# Designing a Binder Against the Chaperone FliS

The target is the flagellar export chaperone FliS from Sporosarcina.

Target sequence: MKKVDIHRAARRYKENDYTTLSSIEYVLRLIDECQHHVEFCQTAISADDRDALYESSAKAQQLLFELMATVNGRTLEGGRLTTFYIYLNQRLVEARLQKKSVPLQEVTGHLKEMKNAWEIARQKSRQQNFQSGWV

Starting binder, a minibinder of 84 residues: MDEELRRAFREAASMLLSQIEEFLKEEEESGGPDSEEVEILKEMKPALERFLKNEDEPVDRSAIFALWNAQFIVVELMDKRRRA

In silico complex, binder last:
């Protein structure tokens, strides 16, 4: 089932260690999907909907794993990102098991900051590709 | 900076060990034969204990993936039990 998909996805992304424009867009898509599922988790807690919380938090966790798999851990920035994803996962697991909103609020804030940083990287990469097309 | 990653990883490993211990204690009280996932967790418990006992144990990418996969398994099993 879905755990097999996680292992296959992690292996594929572990083998792709590039930070190209397509990689940046992939990371942004993962962050966006993770944000939506974290928001669904908060809705599920407010509604006391245990099944919805389980399903959304599992999907968010899966996306965090895929995000962590995109990281080049040999760089200083990559090491900081890996540390950060480990922290976010711990917050998400706490919220999932204990039905807590506060850890999810932390995850939501951090995901917004990450998305903004990666959007800036995407804009710079698109500018470089556009300019090289004129040479 | 490797030290911040080592600290974060060791905190996650400690949390995982506690989760595995809690799950296995409840599973033992239920009785019956072990599932494949339970057998994996029983093998991982002493490995985590050895890792945490050694403060200088290195953290590499393989260890991070292994930790994450193990935590996903145990949290999934704990959720399944609570829903049953």
């Amino acid at each position: 089932m879905k755990k097999v998909d996680i292992h296959r996805a992690a292996r594929r992304y572990k083998e792709n260690d590039y930070t190209t424009l397509s990689s940046i867009e992939y990371v942004l898509r993962l962050i966006d999907e993770c944000q939506h599922h974290v928001e669904f988790c908060q809705t599920a807690i407010s509604a006391d909907d245990r099944d919805a919380l389980y399903e959304s938090s599992a999907k968010a966790q899966q996306l965090l794993f895929e995000l962590m798999a995109t990281v080049n851990g040999r760089t200083l920035e990559g090491g900081r990102l890996t540390t950060f994803y480990i922290y976010l996962n711990q917050r998400l697991v706490e919220a999932r098991l204990q039905k807590k909103s506060v850890p999810l609020q932390e995850v939501t804030g951090h995901l917004k900051e990450m998305k903004n940083a990666w959007e800036i990287a995407r804009q710079k990469s698109r500018q470089q590709n556009f300019q090289s097309g004129w040479v | 900076m490797d030290e911040e990653l080592r600290r974060a990883f060791r905190e996650a490993a400690s949390m995982l060990l506690s989760q595995i211990e809690e799950f296995l204690k409840e599973e033992e009280e239920s009785g019956g034969p072990d599932s494949e996932e339970v057998e994996i967790l029983k093998e991982m418990k002493p490995a985590l204990e050895r890792f945490l006992k050694n403060e200088d144990e290195p953290v590499d990418r393989s260890a991070i993936f292994a930790l994450w996969n193990a935590q996903f398994i145990v949290v999934e099993l704990m959720d399944k039990r609570r829903r049953a």

Every structure and outcome here was computed, not measured, so wherever this document speaks of binding, it is reporting a prediction.

## Trial 1. Alanine 8 to threonine

The first swap was alanine 8 to threonine, in the binder's first helix. Ala8 had made only glancing contact with the target's Thr83, Ile86 and Gln90.

The swap was predicted to render the binder more potent at binding the target than the starting design, and it was carried forward. Thr8 now rested firmly against the target's Thr83 and Ile86. The likely reason is size: threonine has more side chain than alanine with which to cover these neighbors.

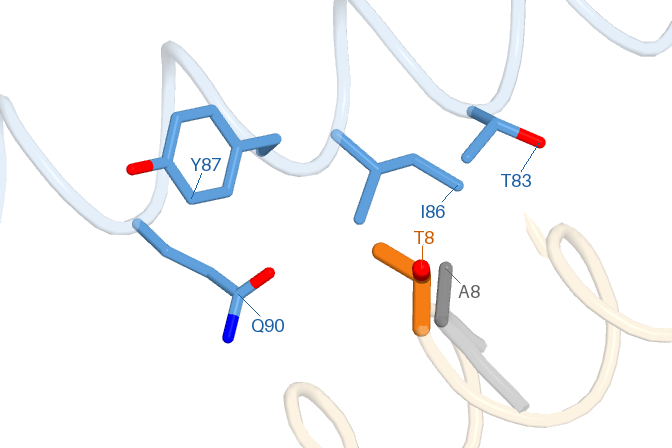
Alanine 8 to threonine, with the old side chain gray, the new one orange and the target's Thr83, Ile86, Tyr87 and Gln90 blue. Dashes in these pictures mark polar contacts in a single prediction; some don't hold up in repeat predictions, and the text doesn't count them.

## Trial 2. Swaps at positions 68, 72 and 79

Three swaps were made together in the binder's third helix: tryptophan 68 to phenylalanine, phenylalanine 72 to methionine, and aspartate 79 to glutamate. Trp68 had been the broadest contact, lying against the target's Leu64, Phe65, Met68, Tyr85, Ile86 and Asn89. Phe72 had packed against Ala58, and Asp79 against Tyr54.

When the three were introduced into the best design so far, predicted binding to the target declined sharply, and none was kept. The model could not place the new side chains with confidence, so there were no new contacts to read. Two of the swaps reduced aromatic surface, which may have mattered, but the trial cannot divide the loss among the three.

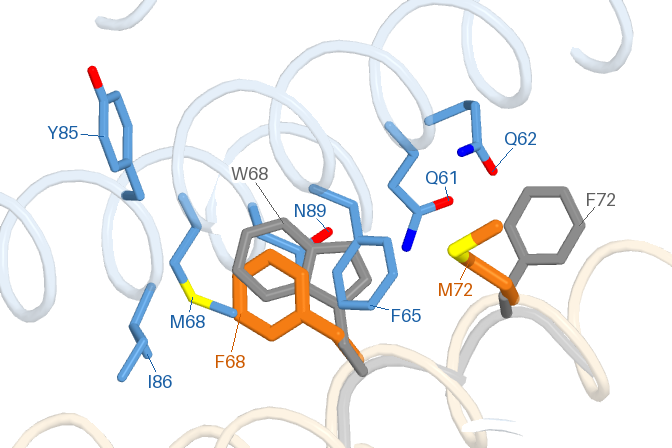
Tryptophan 68 to phenylalanine and phenylalanine 72 to methionine, with the target's Gln61, Gln62, Phe65, Met68, Tyr85, Ile86 and Asn89.

## Trial 3. Isoleucine 64 to lysine

This trial made one swap, isoleucine 64 to lysine, in the third helix. Ile64 had packed against two nonpolar target residues, Met68 and Ile86.

In our computational screen, the swap was predicted to weaken binding by a wide margin, and the best design so far stood. Lys64 had no reliable modelled position. In this setting, a charged side chain may simply have been a poor replacement for a nonpolar one beside Met68 and Ile86.

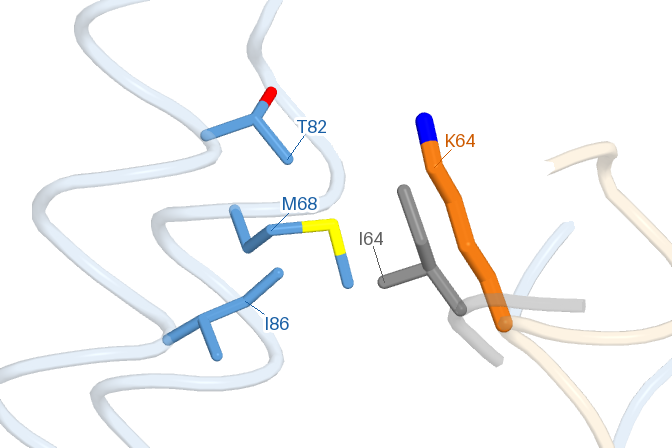
Isoleucine 64 to lysine, laid onto the earlier design's pose, with the target's Met68, Thr82 and Ile86.

## Trial 4. Swaps at positions 4, 5 and 79

Glutamate 4 to leucine and leucine 5 to phenylalanine changed the first helix, while aspartate 79 to serine changed the third. Glu4 had brushed against the target's Thr83. Leu5 had packed against Thr82 and Thr83, and its backbone had hydrogen-bonded to Thr83. Asp79 had packed against Tyr54.

Together, the swaps were predicted to render the binder far less potent at binding the target than the best design so far, and they were dropped. The modelled interface was too uncertain to show what the new residues did. Two of the swaps removed a negative charge, a possible cost near a target surface that carries several arginines, but no single swap can be blamed.

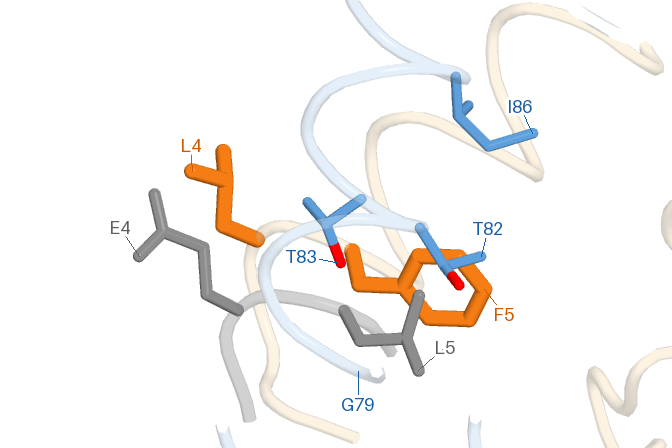
Leucine 5 to phenylalanine and glutamate 4 to leucine, with the target's Gly79, Thr82, Thr83 and Ile86.

## Trial 5. Threonine 8 to asparagine

The threonine gained in the first trial was now swapped: threonine 8 to asparagine. Thr8 had packed against the target's Thr83 and Ile86.

When this swap was introduced into the best design so far, predicted binding declined sharply, and Thr8 stayed. Asn8 could not be placed dependably. Asparagine is more polar than threonine and lacks its methyl group, which may make it a worse neighbor for Ile86.

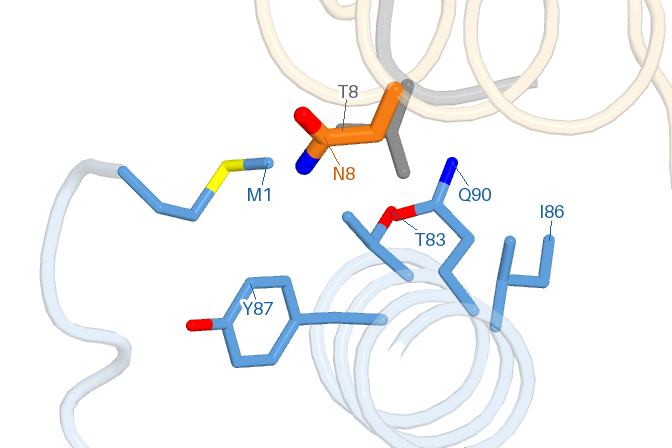
Threonine 8 to asparagine, with the target's Met1, Thr83, Ile86, Tyr87 and Gln90.

## Trial 6. Tryptophan 68 to phenylalanine

Tryptophan 68 to phenylalanine, one of the three swaps in the second trial, was now made alone. Trp68 still covered the target's Leu64, Phe65, Met68, Tyr85, Ile86 and Asn89.

In our computational screen, the swap was predicted to weaken binding by a wide margin, so Trp68 was retained. Phe68 kept every one of those contacts except Tyr85. Elsewhere, the binder's Val75 lost its packing on Leu97 and Glu76 its packing on Tyr54, while Phe9, Ile64 and Arg82 gained contacts with Ile86, Thr82 and Tyr54. Phenylalanine's smaller aromatic surface may have contributed, but these modest shifts do not explain so large a drop.

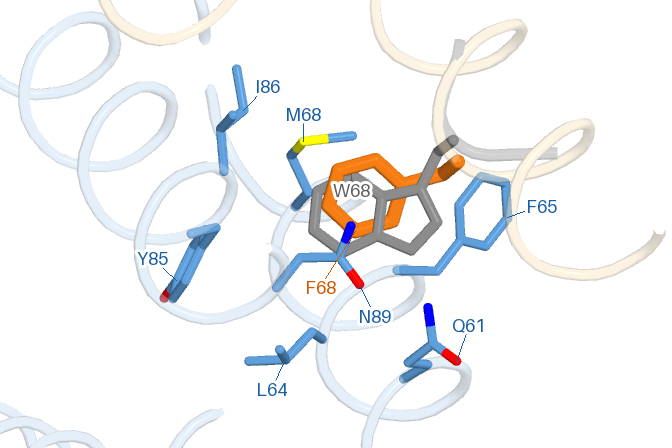
Tryptophan 68 to phenylalanine, with the target's Gln61, Leu64, Phe65, Met68, Tyr85, Ile86 and Asn89.

## Trial 7. Swaps at positions 64, 68 and 69

Three swaps in the third helix were combined: isoleucine 64 to lysine, tryptophan 68 to phenylalanine, and asparagine 69 to lysine. Ile64 had packed against the target's Met68 and Ile86, and Trp68 held its broad nonpolar contact. Asn69 had no steady contact.

The trio was predicted to render the binder more potent at binding the target than the best design so far, and all three were carried forward. Lys64 now hydrogen-bonded to the backbone of Gly79 and to Thr82 and Thr83, while still packing against Ile86. Phe68 touched Gln61, Leu64, Phe65, Met68, Ile86 and Asn89. Lys69 had no steady contact. In the first helix, Asp2 gained a salt bridge with Arg80, and Leu5 and Thr8 shifted toward Arg80 and Tyr87.

Lysine 64 and phenylalanine 68 had each been predicted to do badly alone. Lysine's new polar partners may have helped here, but the trial does not show which pairing mattered, or whether Lys69 played a part.

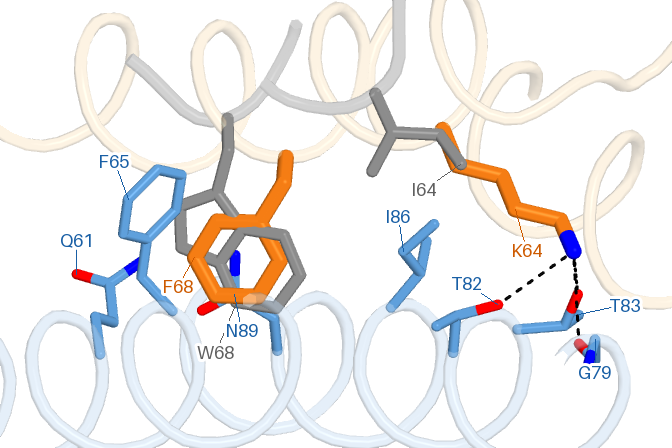
Tryptophan 68 to phenylalanine and isoleucine 64 to lysine, with the target's Gln61, Phe65, Gly79, Thr82, Thr83, Ile86 and Asn89.

## Trial 8. Swaps at positions 61 and 79

Arginine 61 to glutamine and aspartate 79 to glutamate were made together in the third helix. Arg61's side chain had hydrogen-bonded to the backbone of the target's Val71. Asp79 had packed against Tyr54 and formed a salt bridge with Arg96.

When the pair was introduced into the best design so far, predicted binding to the target improved, and both were kept. Gln61 merely grazed Val71 and Gly73. Glu79 still packed against Tyr54, but its salt bridge was now with Arg50. Glu76 gained a hydrogen bond to Tyr54 and packing against it, while Arg82 came close to the like-charged Arg50. Glutamate keeps aspartate's charge on a longer side chain, which may have suited this arginine-bearing edge, though the share owed to each swap is unknown.

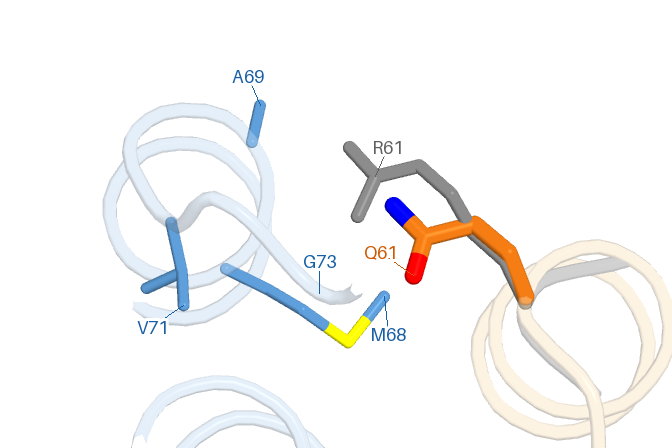
Arginine 61 to glutamine, with the target's Met68, Ala69, Val71 and Gly73.

## Trial 9. Methionine 78 to glutamine

Methionine 78 to glutamine altered a third-helix residue that had packed against the target's Leu97.

In our computational screen, the swap was predicted to weaken binding by a wide margin, and Met78 was retained. Gln78 still packed against Leu97. Farther away, Thr8 lost its contact with Thr83 and Leu67 its contact with Ile86, while Phe9 gained packing on Thr83, and Gln61 gained packing on and a hydrogen bond to Thr82. A polar side chain is a less natural partner for leucine, but the contacts alone do not account for the size of the loss.

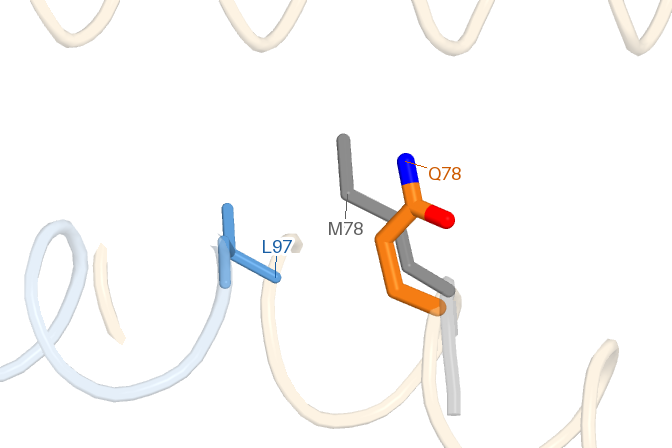
Methionine 78 to glutamine, with the target's Leu97.

## Trial 10. Swaps at positions 67 and 83

Two third-helix swaps came together: leucine 67 to glutamate and arginine 83 to glutamine. Leu67 had packed against the target's Ile86, and Arg83 had formed a salt bridge with Asp51.

The pair was predicted to render the binder far less potent at binding the target than the best design so far, and neither was kept. Neither new side chain had a trustworthy position. One swap set a charge where a nonpolar residue had met Ile86, and the other removed the charge that had paired with Asp51. Either could have hurt.

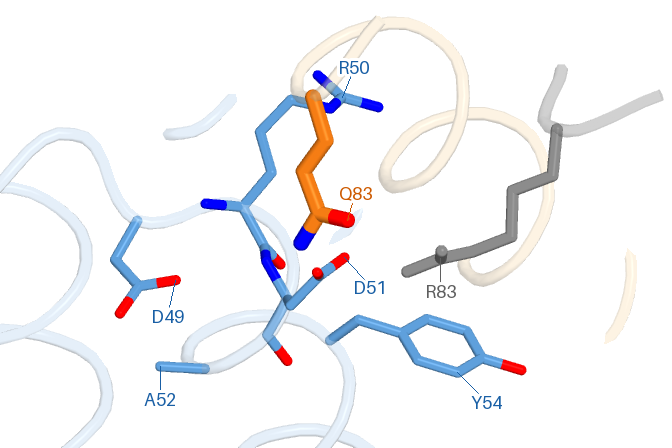
Arginine 83 to glutamine, laid onto the earlier design's pose, with the target's Asp49, Arg50, Asp51, Ala52 and Tyr54.

## Trial 11. Swaps at positions 12, 64 and 75

Alanine 12 to valine changed the first helix, while lysine 64 to leucine and valine 75 to aspartate changed the third. Ala12 had packed against the target's Gln90. Lys64 had hydrogen-bonded to Thr82 and the backbone of Gly79, and packed against Ile86. Val75 had packed against Val93, Arg96 and Leu97.

When the three were introduced into the best design so far, predicted binding declined sharply, and all were dropped. The model offered no settled view of the new contacts. Leucine cannot replace lysine's side-chain hydrogen bonds, and aspartate is a poor match for Val93 and Leu97, but the effects cannot be separated.

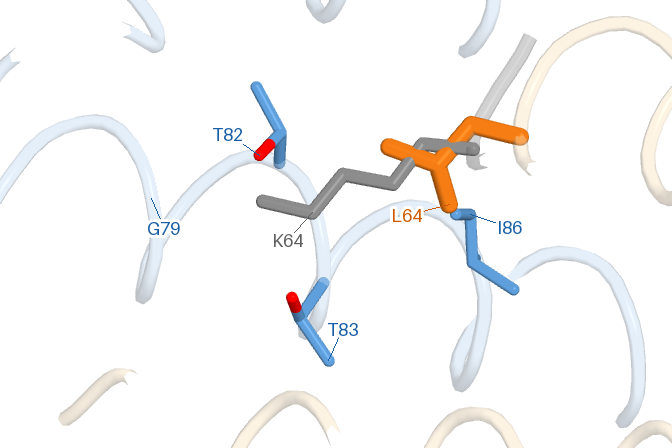
Lysine 64 to leucine, laid onto the earlier design's pose, with the target's Gly79, Thr82, Thr83 and Ile86.

## Trial 12. Swaps at positions 1, 65 and 75

Methionine 1 to glutamine, phenylalanine 65 to leucine and valine 75 to asparagine were combined. Met1, in the leading loop, had no steady contact. In the third helix, Phe65 had packed against the target's Phe65 and Met68, and Val75 against Val93, Arg96 and Leu97.

In our computational screen, the trio was predicted to weaken binding by a wide margin, and the best design so far stood. The new residues could not be located with confidence. Losing an aromatic ring at 65 and nonpolar character at 75 may both have counted, in unknown proportion.

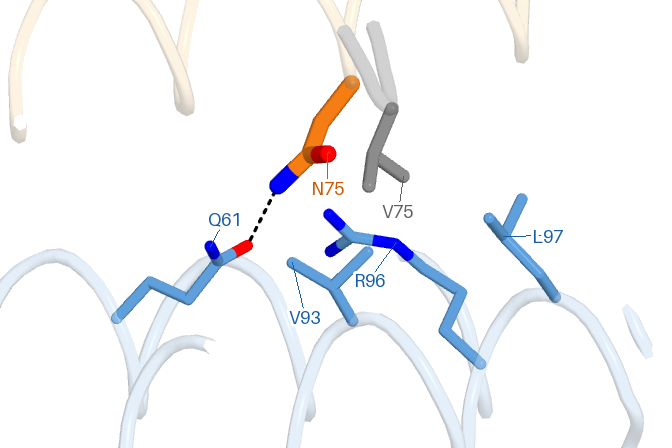
Valine 75 to asparagine, with the target's Gln61, Val93, Arg96 and Leu97.

## Trial 13. Swaps at positions 68, 79 and 83

Three third-helix swaps were joined: phenylalanine 68 to isoleucine, glutamate 79 to histidine, and arginine 83 to valine. Phe68 had covered the target's Gln61, Leu64, Phe65, Met68, Ile86 and Asn89. Glu79 had packed against Tyr54 and paired with Arg50, and Arg83 had paired with Asp51.

The trio was predicted to render the binder far less potent at binding the target than the best design so far, and it was dropped. No firm contacts emerged for the new side chains. The swaps removed an aromatic ring and both charged partners of Arg50 and Asp51, any of which might explain the result.

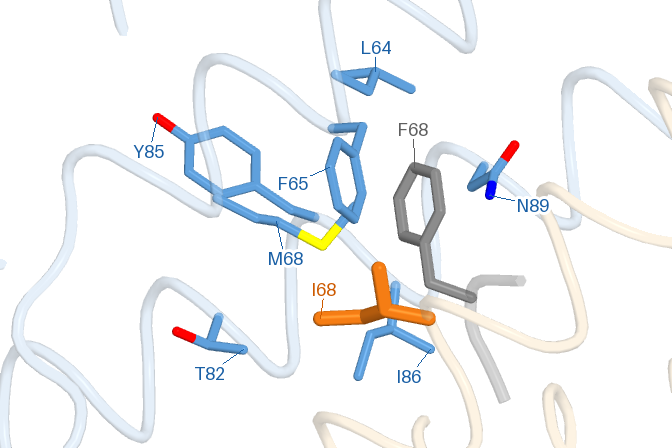
Phenylalanine 68 to isoleucine, with the target's Leu64, Phe65, Met68, Thr82, Tyr85, Ile86 and Asn89.

## Trial 14. Swaps at positions 15, 71 and 79

Methionine 15 to arginine changed the first helix, while glutamine 71 to serine and glutamate 79 to methionine changed the third. Met15 had packed against the target's Gln90 and Glu94. Gln71 had hydrogen-bonded to Asn89, Gln90 and the backbone of Ile86. Glu79 had paired with Arg50 and packed against Tyr54.

When these swaps were introduced into the best design so far, predicted binding declined sharply, and none was kept. Their modelled placement was unreliable. Serine is much shorter than glutamine, and methionine cannot form a salt bridge with Arg50, so both are plausible contributors, but neither was tested alone.

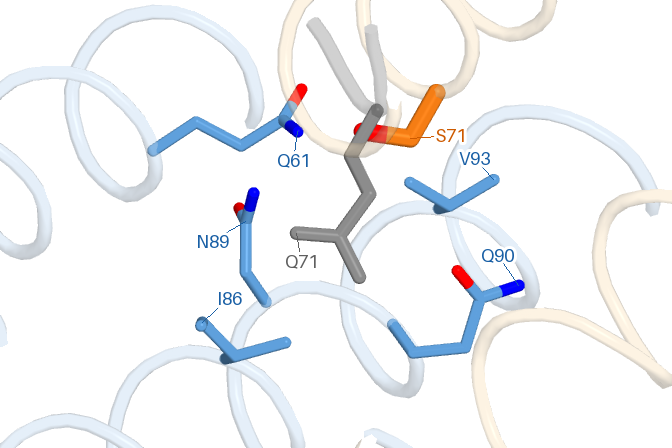
Glutamine 71 to serine, laid onto the earlier design's pose, with the target's Gln61, Ile86, Asn89, Gln90 and Val93.

## Trial 15. Leucine 67 to phenylalanine

Leucine 67 to phenylalanine was a single swap in the third helix, where Leu67 had packed against the target's Ile86.

In our computational screen, the swap was predicted to weaken binding by a wide margin, and Leu67 stayed. Phe67 had no dependable position. Both residues are nonpolar, so size is the likelier problem: the bulkier ring may not have fitted.

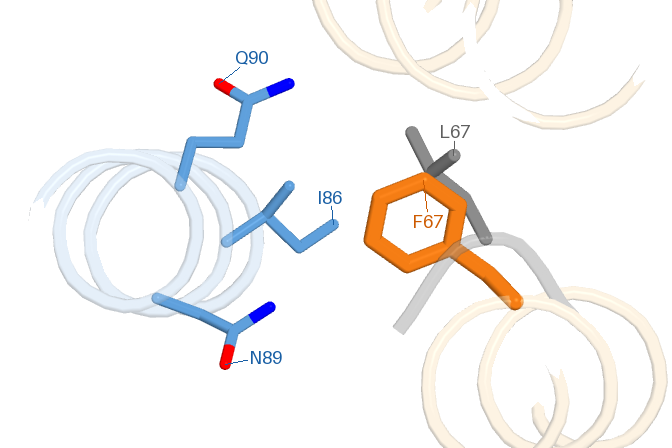
Leucine 67 to phenylalanine, with the target's Ile86, Asn89 and Gln90.

## Trial 16. Leucine 5 to aspartate

Leucine 5 to aspartate altered the first helix, where Leu5 had packed against the target's Arg80 and Thr83.

The swap was predicted to render the binder more potent at binding the target than the best design so far, and it was carried forward. Asp5 packed against the same two residues. The likely gain is one of charge, since a negative side chain now sat beside the positive Arg80, although no salt bridge was modelled between them.

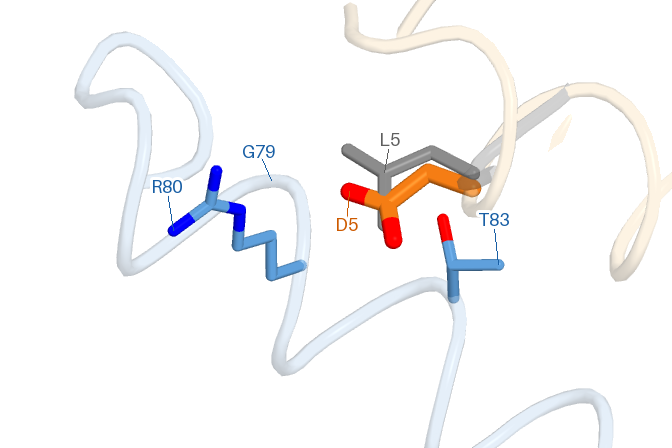
Leucine 5 to aspartate, with the target's Gly79, Arg80 and Thr83.

## The best design and what this target wants

The design from the last trial was the overall best, and its predicted binding was far stronger than that of the start. It carried aspartate 5, threonine 8, glutamine 61, lysine 64, phenylalanine 68, lysine 69 and glutamate 79.

Final binder sequence: MDEEDRRTFREAASMLLSQIEEFLKEEEESGGPDSEEVEILKEMKPALERFLKNEDEPVDQSAKFALFKAQFIVVELMEKRRRA

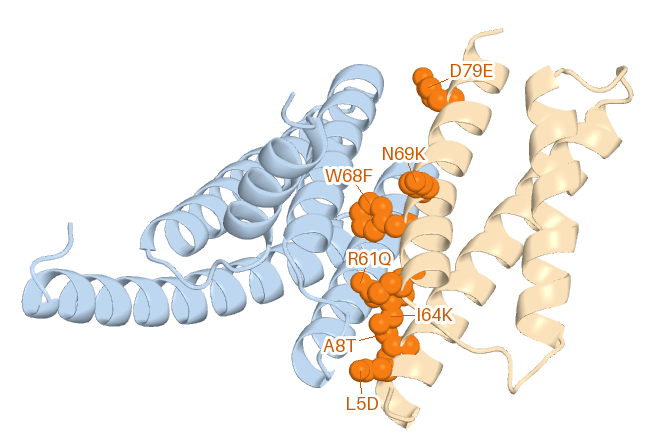
The whole final complex, with the target pale blue, the binder pale orange and the side chains that differ from the start shown as orange spheres.

The predictions favor a third helix with a nonpolar face. Position 68 wants an aromatic residue against the target's Leu64, Phe65, Met68 and Ile86; phenylalanine served there alongside Lys64 and Lys69, but not alone in the earlier tryptophan design. Phenylalanine 65, valine 75 and methionine 78 are best left nonpolar. Only the warning against glutamine at 78 comes from a single swap. Leucine 67 appears to need both its nonpolar character and its modest size, as phenylalanine alone was predicted to do badly.

Around that face, polar groups need partners. Lysine 64 is favored in the company of Phe68 and Lys69, where it can reach Gly79, Thr82 and Thr83, but not as a lone replacement for isoleucine. Glutamine 71 is worth keeping for Ile86's backbone, Asn89 and Gln90. Glutamate 79 and arginine 83 suit Arg50 and Asp51, and losing either charge appeared only in groups of swaps that fared badly. One weakness may remain: Glu79 also lies near the like-charged Asp51, and Arg82 near Arg50.

On the first helix, the predictions favor a negative charge at position 5, beside Arg80, and threonine at position 8, ahead of both alanine and asparagine. Alanine 12 and methionine 15 are safest unchanged, though their replacements were tried only in company. Above all, the predictions advise against placing polar or charged groups on the nonpolar face without a partner, and against assuming that a swap which fails alone will fail in every combination.